Biochemist: The target is the bacterial heat shock protein HspQ: MDETKTKFKIGQIIKHKLFDYTGVIFDIDPVYEGTEEWYEKMAQTKPPKDSPWCHVLVGDDDKTTYVAEKNIEEVLNPKPIKHPMVEYIFEEFDGKEYQLKFKAN

The starting binder is a nanobody, numbered sequentially: QVQLQESGGGLVQAGGSLRLSCAASGSIFGISIMGWYRQAPGKQRELVAAITSRGRPFYANSVKGRFTISRDNAANTVYLQMNSLKPEDTAVYYCNVVTLLSERDSDRYWGQGTQVTVSS

Here is the predicted structure of the unmutated complex.
Amino acid sequence: MDETKTKFKIGQIIKHKLFDYTGVIFDIDPVYEGTEEWYEKMAQTKPPKDSPWCHVLVGDDDKTTYVAEKNIEEVLNPKPIKHPMVEYIFEEFDGKEYQLKFKAN
Amino acid sequence: QVQLQESGGGLVQAGGSLRLSCAASGSIFGISIMGWYRQAPGKQRELVAAITSRGRPFYANSVKGRFTISRDNAANTVYLQMNSLKPEDTAVYYCNVVTLLSERDSDRYWGQGTQVTVSS
């Protein structure tokens, strides 16, 4: 992961700018890594493909989303994310963010 | 609609190895996570391993160091290499795939399961 090219990090709690949900980032692509078909069908806002895209566990849900860095923002007073996968991926919430149980790369 | 085809289960002696495979087909664009869950008789289904489209793996503590998950994105196939098998690993193993529907939604699909039995 090239951290100099991303605004957010794995374990960070974020809010989607357009859809009212929060979640925790569990993986980051430096650029869009999905298919052209998916982008054309889902990207109503046409977010840039040449900047980071984040995989997010959606809070209070069992859903996972793939969102452009441009479409998310920081949460200043984050709370724990309720999602079935959080306990398998992350250590306990530390009051600010999550840490991966398994050190990436 | 995603269709999952699992293979590779069977009977093996403790200390042995098996390799599970699961191929995803159908409406498969935007696959976010592929993985394996297992369910032993009388137990709840539990995560064994999962892997993102970039290849970042996640493992349950009980299998870490013994199992390796991998995926072939061109074939939309996930693999689970299971080494140093123990009788406690006996369960039905289910392939699981999460597909992205939009920036706000996803679906989860399950295979029919493959039996893994580890004898002492």

Where does it sit?

Structural biologist: Every structure and outcome here is computed, not measured. The nanobody covers target strands bearing Phe26, Asp27 and Lys63 to Tyr66, flanked by helical Trp38 and Tyr88 and the loop residue Phe19.

Biochemist: I'll name each binder residue edited, then its target partners. The first candidate changes valine 98 to isoleucine, leucine 100 to threonine and arginine 104 to serine. Valine grazes Thr64; leucine contacts Trp38, Thr65 and Tyr66; arginine meets Phe19 and Tyr21. Harmful or helpful to the complex?

Structural biologist: Predicted helpful, making this the working design. Isoleucine rests against target Thr64 and threonine hydrogen-bonds to it, while serine keeps only Phe19. Gripping that strand probably helps, though no edit is isolated.

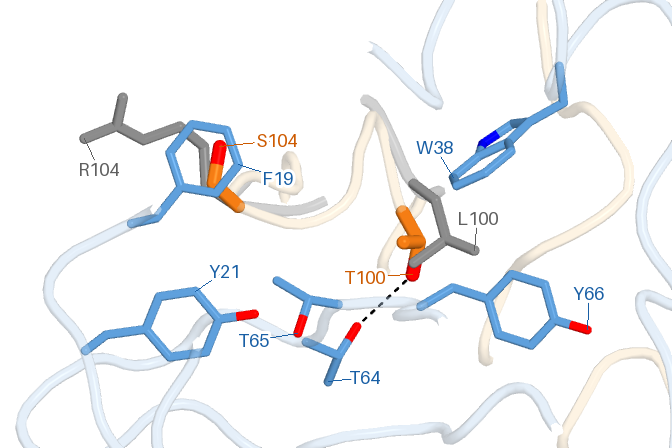
Leucine 100 to threonine and arginine 104 to serine near target Thr64 and Phe19, with old side chains gray, new orange and target residues blue. Dashes in these pictures mark polar contacts in a single prediction; the discussion ignores those that don't recur across predictions.

Biochemist: How would threonine 100 to leucine, serine 104 to glutamine and serine 106 to tyrosine change engagement? Threonine and Ser106 hydrogen-bond to target Thr64; Ser104 touches Phe19.

Structural biologist: Modelled engagement weakens greatly. Those contacts vanish and the pose shifts, suggesting that small hydroxyl side chains suit this strand.

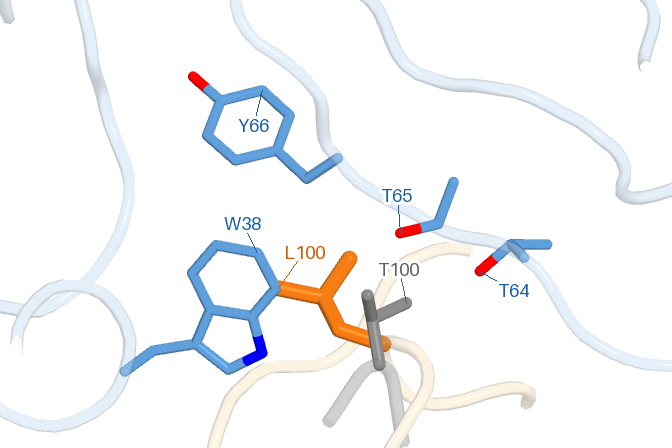
Threonine 100 to leucine near target Trp38 and Thr64.

Biochemist: Do isoleucine 31 to leucine, serine 104 to threonine and aspartate 105 to glutamate give better affinity than the working design? The originals meet Gly34 and Tyr66, Phe19, and Lys63, respectively.

Structural biologist: No, predicted affinity is about equal, so they aren't kept. Leucine trades target Gly34 for Trp38, while the Phe19 contact and Lys63 salt bridge persist. Similar chemistry apparently does similar work.

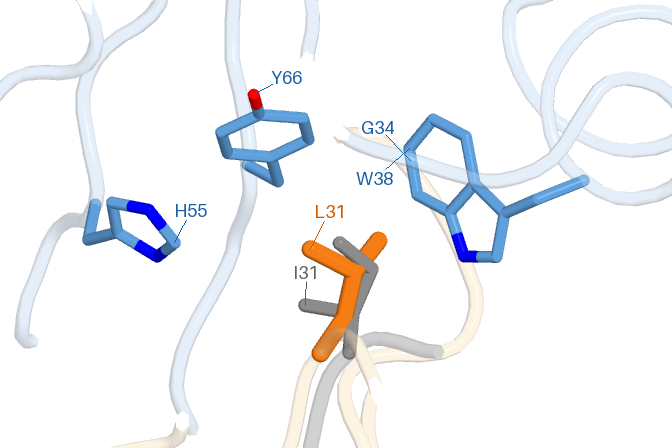
Isoleucine 31 to leucine near target Gly34, Trp38 and Tyr66.

Biochemist: Do glycine 55 to glutamate, threonine 100 to proline and serine 104 to tyrosine strengthen binding? Glycine lacks a stable partner, threonine contacts Trp38 and Thr64 to Tyr66, and serine touches Phe19.

Structural biologist: Yes, predicted binding strengthens, and this becomes the working design. Glutamate grazes target Asn105, tyrosine meets Phe19, and binder Thr52 regains a hydrogen bond to Asp27. Proline loses the Thr64 bond but may compensate by stiffening CDR3.

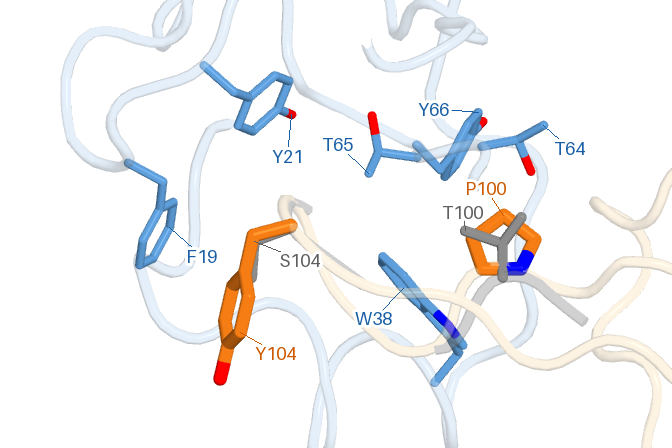
Threonine 100 to proline and serine 104 to tyrosine near target Tyr66 and Phe19.

Biochemist: Are arginine 56 to lysine, phenylalanine 58 to asparagine and aspartate 105 to serine harmful or helpful? Arginine pairs with Asp27 and touches target Leu100, phenylalanine meets Ile89, and aspartate pairs with Lys63.

Structural biologist: Very harmful, as modelled. Lysine keeps its salt bridge, but serine cannot. That loss, and a polar asparagine against hydrophobic target Ile89, may both contribute.

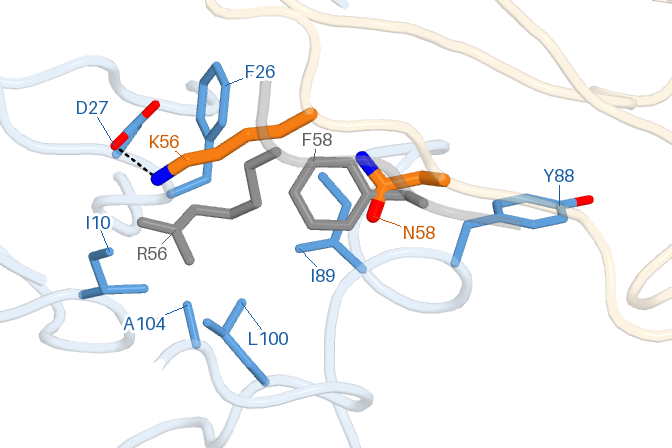
Arginine 56 to lysine and phenylalanine 58 to asparagine near target Asp27 and Ile89.

Biochemist: How would isoleucine 33 to leucine and serine 102 to lysine change engagement? Isoleucine contacts Phe26 and Thr64; serine only skims the surface around Met42.

Structural biologist: Computed engagement strengthens, so both join the working design. Leucine contacts target Phe26 and Met85, lysine reaches Gln44, and neighboring binder residues gain contacts from Met42 to Gln44. Better hydrophobic fit and wider loop coverage are both plausible reasons.

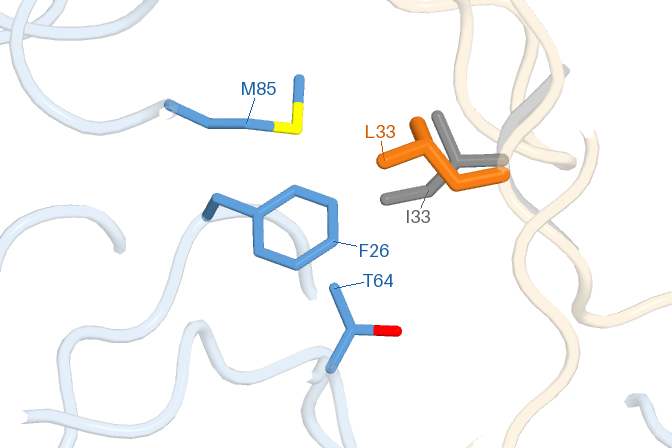
Isoleucine 33 to leucine near target Phe26 and Met85.

Biochemist: Do leucine 33 to isoleucine, isoleucine 98 to leucine and tyrosine 104 to aspartate improve affinity? Their partners are Phe26 and Met85, Thr64, and Phe19 and Tyr21, respectively.

Structural biologist: No, predicted affinity is poorer. Those partners remain, but binder Phe29 loses its hold around target Trp38. A carboxylate beside aromatic rings may also be costly.

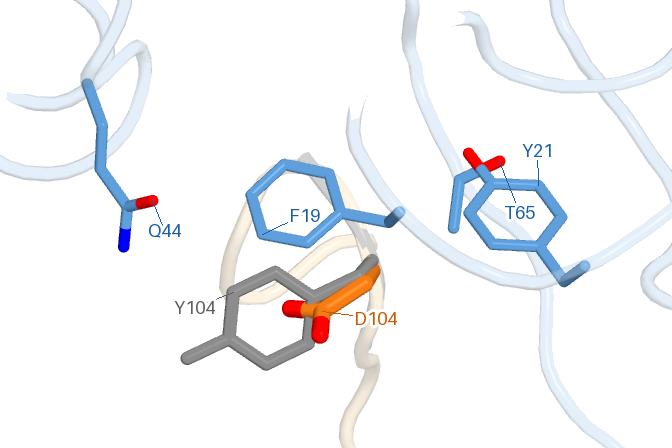
Tyrosine 104 to aspartate near target Phe19 and Tyr21.

Biochemist: Do phenylalanine 29 to tyrosine, leucine 33 to isoleucine and lysine 102 to serine strengthen binding? Phenylalanine contacts Thr35, Glu37 and Trp38; leucine, Phe26 and Met85; lysine, Gln44.

Structural biologist: No, modelled binding weakens. Tyrosine preserves its contacts, but those with target Met85 and Met42 to Gln44 fade, which seems to implicate the reversions.

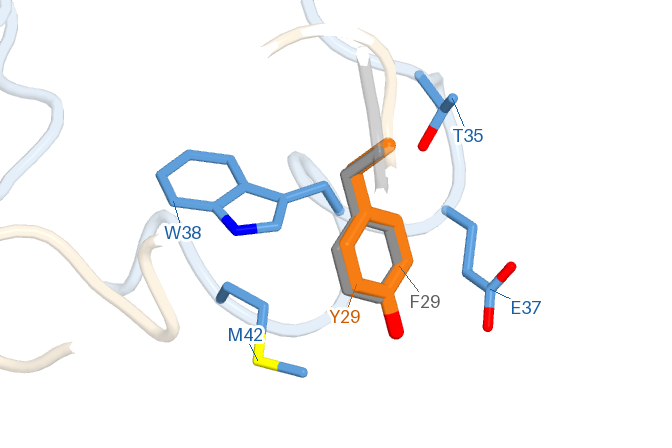
Phenylalanine 29 to tyrosine near target Glu37 and Trp38.

Biochemist: Another candidate combines phenylalanine 29 to tyrosine with alanine 50 to methionine and phenylalanine 58 to tryptophan. Position 29 lies against Trp38, alanine grazes Met85, and position 58 meets Phe26 and Ile89. Harmful or helpful?

Structural biologist: Predicted harmful. Contacts persist, and tryptophan even adds target Leu100, so they don't explain the decline.

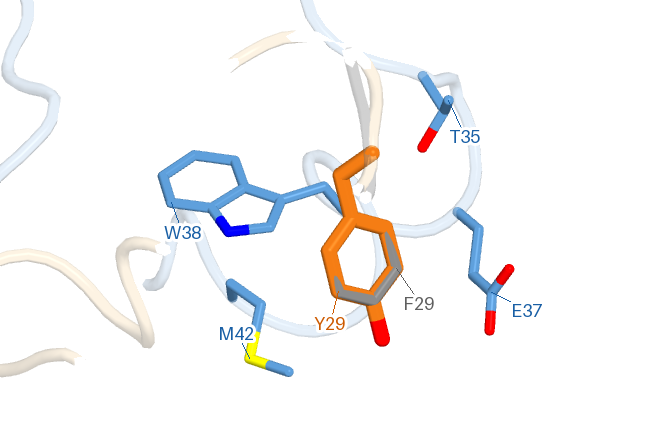
Phenylalanine 29 to tyrosine near target Thr35 and Trp38.

Biochemist: How would threonine 52 to valine and tyrosine 104 to methionine change engagement? Threonine touches Phe26 and hydrogen-bonds to Asp27; tyrosine lies against Phe19 and Tyr21.

Structural biologist: Predicted engagement drops sharply. Methionine keeps both partners, but valine exchanges target Asp27 for His55. It resembles threonine without the hydroxyl, so the missing hydrogen bond is a likely contributor.

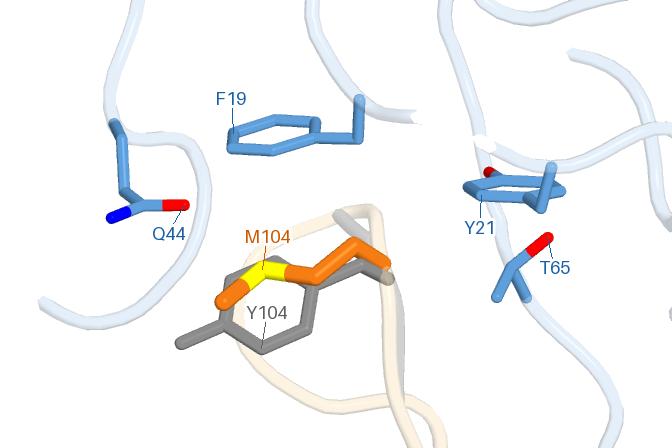
Tyrosine 104 to methionine near target Phe19 and Tyr21.

Biochemist: Do serine 27 to tyrosine, serine 53 to tyrosine and isoleucine 98 to histidine give better affinity? The serines brush Glu37 and His55; isoleucine rests on Thr64.

Structural biologist: No, expected affinity is far poorer. Histidine bonds to the target backbone at Asp62 and Thr64, but the tyrosines contribute little contact, and binder Phe29 loses its Thr35 backbone bond. Added bulk may unsettle the fit.

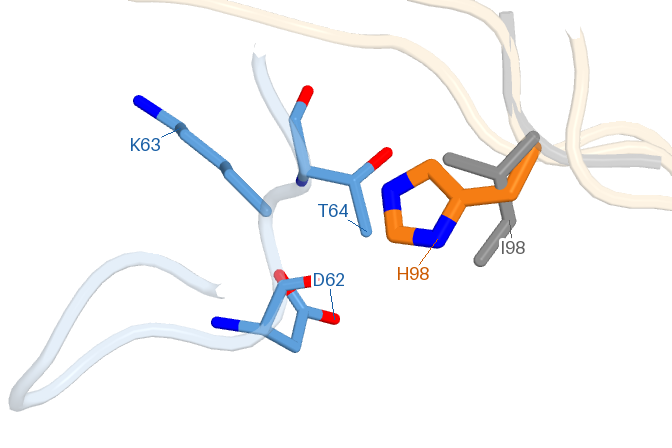
Isoleucine 98 to histidine near target Asp62, Lys63 and Thr64.

Biochemist: Do arginine 54 to valine, tyrosine 104 to proline and serine 106 to asparagine strengthen binding? Arginine contacts Asp27 and Asp29; tyrosine, Phe19 and Tyr21; serine, the Thr64 backbone.

Structural biologist: No, computed binding is much weaker. Asparagine keeps the backbone bond, but valine scarcely reaches the target's aspartates and proline loses Phe19. Uncovering both the acidic and aromatic patches probably hurts.

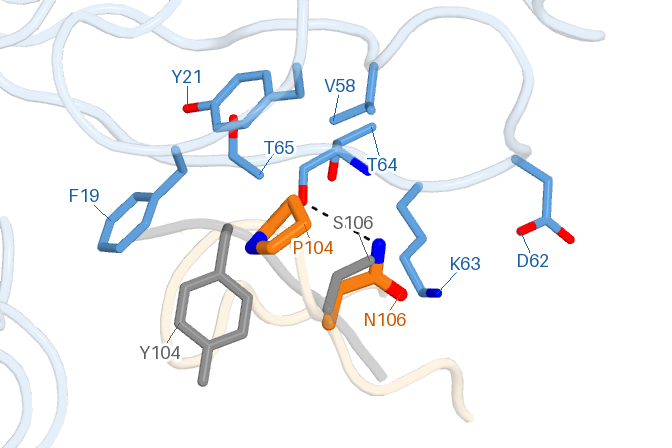
Tyrosine 104 to proline and serine 106 to asparagine near target Phe19 and Thr64.

Biochemist: Are proline 100 to isoleucine, glutamate 103 to aspartate and tyrosine 104 to arginine harmful or helpful? Proline contacts Trp38, Thr65 and Tyr66; glutamate hydrogen-bonds with Tyr21, Gln44, Thr45 and Asn71; tyrosine meets Phe19 and Tyr21.

Structural biologist: Strongly harmful in the prediction, and the binder moves. Isoleucine touches target Trp38 and Tyr66, while aspartate and arginine end up by Lys63. Aspartate may be too short to sustain glutamate's network.

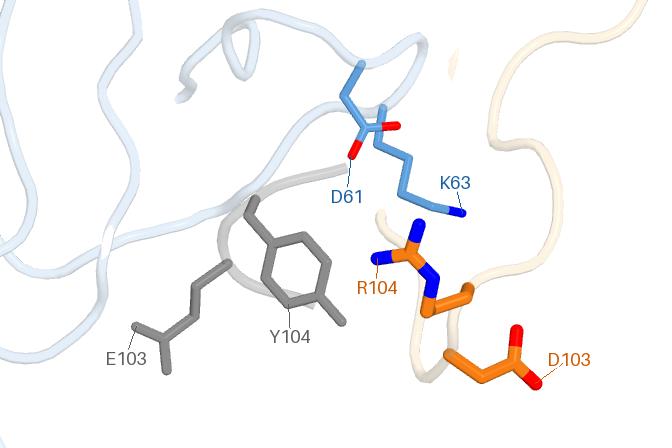
Glutamate 103 to aspartate and tyrosine 104 to arginine near target Asp61 and Lys63, with the old binder overlaid on the new pose.

Biochemist: How would isoleucine 31 to valine, proline 100 to valine and tyrosine 104 to phenylalanine change engagement? Isoleucine and proline both contact Trp38 and Tyr66; tyrosine meets Phe19 and Tyr21.

Structural biologist: Modelled engagement weakens greatly. Positions 100 and 104 keep their partners, but binder Val31 has no lasting contact. Shorter reach there and lost proline rigidity could both matter.

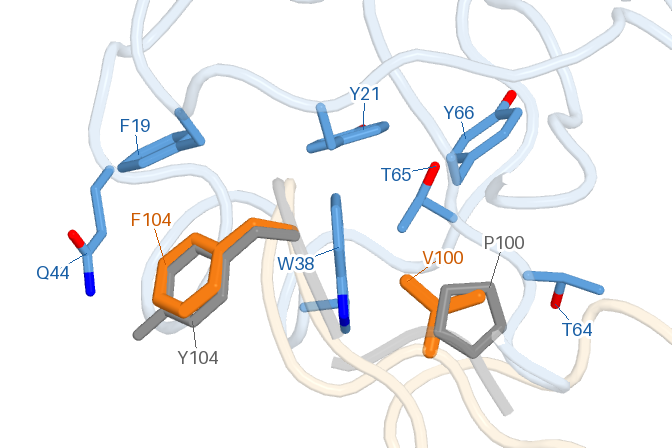
Proline 100 to valine and tyrosine 104 to phenylalanine near target Trp38 and Phe19.

Biochemist: Do proline 57 to tyrosine, lysine 102 to tyrosine and tyrosine 104 to serine improve affinity? Proline brushes target Phe102, lysine meets Gln44, and tyrosine covers Phe19 and Tyr21.

Structural biologist: No, predicted affinity is poorer. Binder Tyr102 adds target Met42 and serine keeps both partners, but binder Glu103 loses packing against Ala43 and Thr45, perhaps outweighing that gain.

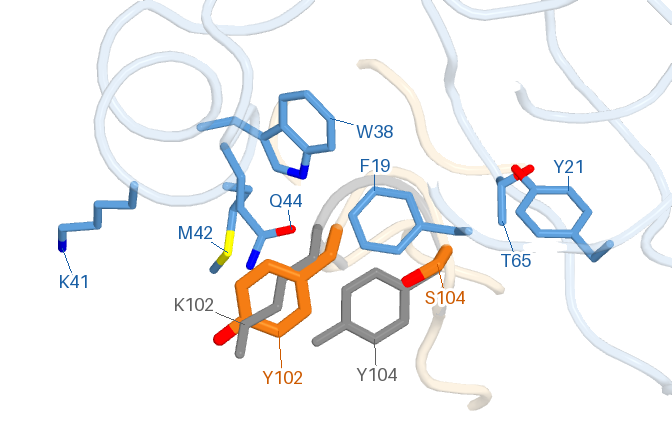
Tyrosine 104 to serine and lysine 102 to tyrosine near target Phe19, Met42 and Gln44.

Biochemist: Do phenylalanine 58 to isoleucine, leucine 101 to glycine and serine 106 to methionine strengthen binding? Phenylalanine contacts Phe26 and Ile89; leucine, Met42; serine, the Thr64 backbone.

Structural biologist: No, predicted binding is far weaker. This candidate's placement is too uncertain to read contacts from, so lost hydrophobic packing is only a guess.

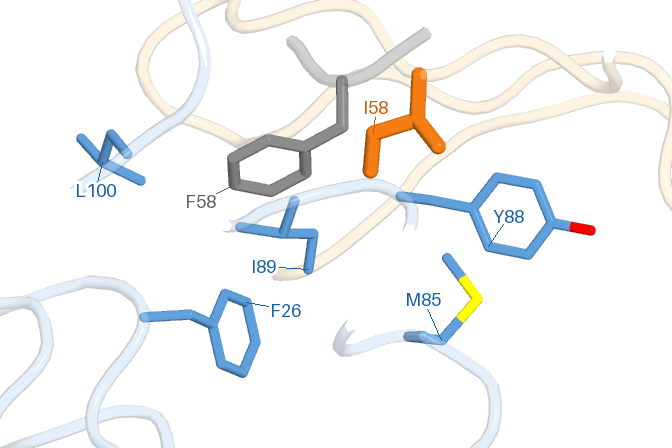
Phenylalanine 58 to isoleucine, with target Phe26 and Ile89.

Biochemist: Which design comes out best overall?

Structural biologist: The sixth candidate, predicted to bind far better than the start. It carries Leu33, Glu55, Ile98, Pro100, Lys102 and Tyr104: QVQLQESGGGLVQAGGSLRLSCAASGSIFGISLMGWYRQAPGKQRELVAAITSRERPFYANSVKGRFTISRDNAANTVYLQMNSLKPEDTAVYYCNVITPLKEYDSDRYWGQGTQVTVSS

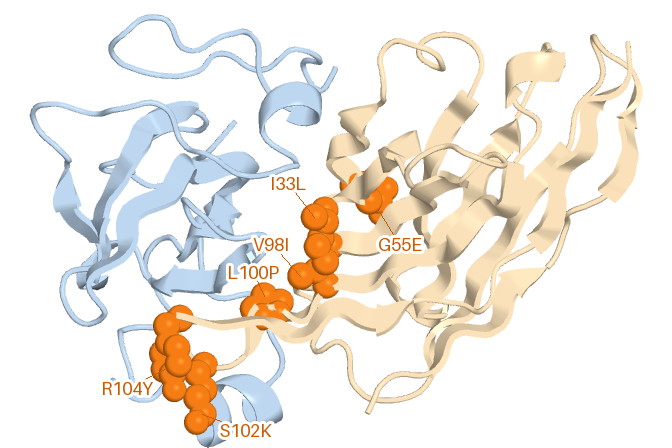
The final complex, target pale blue and binder pale orange, with side chains that differ from the start as orange spheres.

Biochemist: So what does this target want from a binder?

Structural biologist: Edits come in groups, so individual preferences are inferred. The predictions favor hydrophobic binder residues on the target's nonpolar patches: Phe29 and Ile31 at Trp38, Leu33 and Phe58 around Phe26, Leu101 at Met42, and Tyr104 at Phe19 and Tyr21. Binder Ile98 and Pro100 suit the strand from Thr64 to Tyr66, and Lys102 reaches target Gln44.

They also favor matched polar groups on the binder: Thr52's hydroxyl with Arg54 and Arg56 facing target Asp27, an acid at 105 for Lys63, a small serine at 106 for the Thr64 backbone, and glutamate's full reach at 103. They disfavor candidates that strip out those polar partners, shorten position 31, replace Pro100 with a branched side chain, or add several bulky residues at once.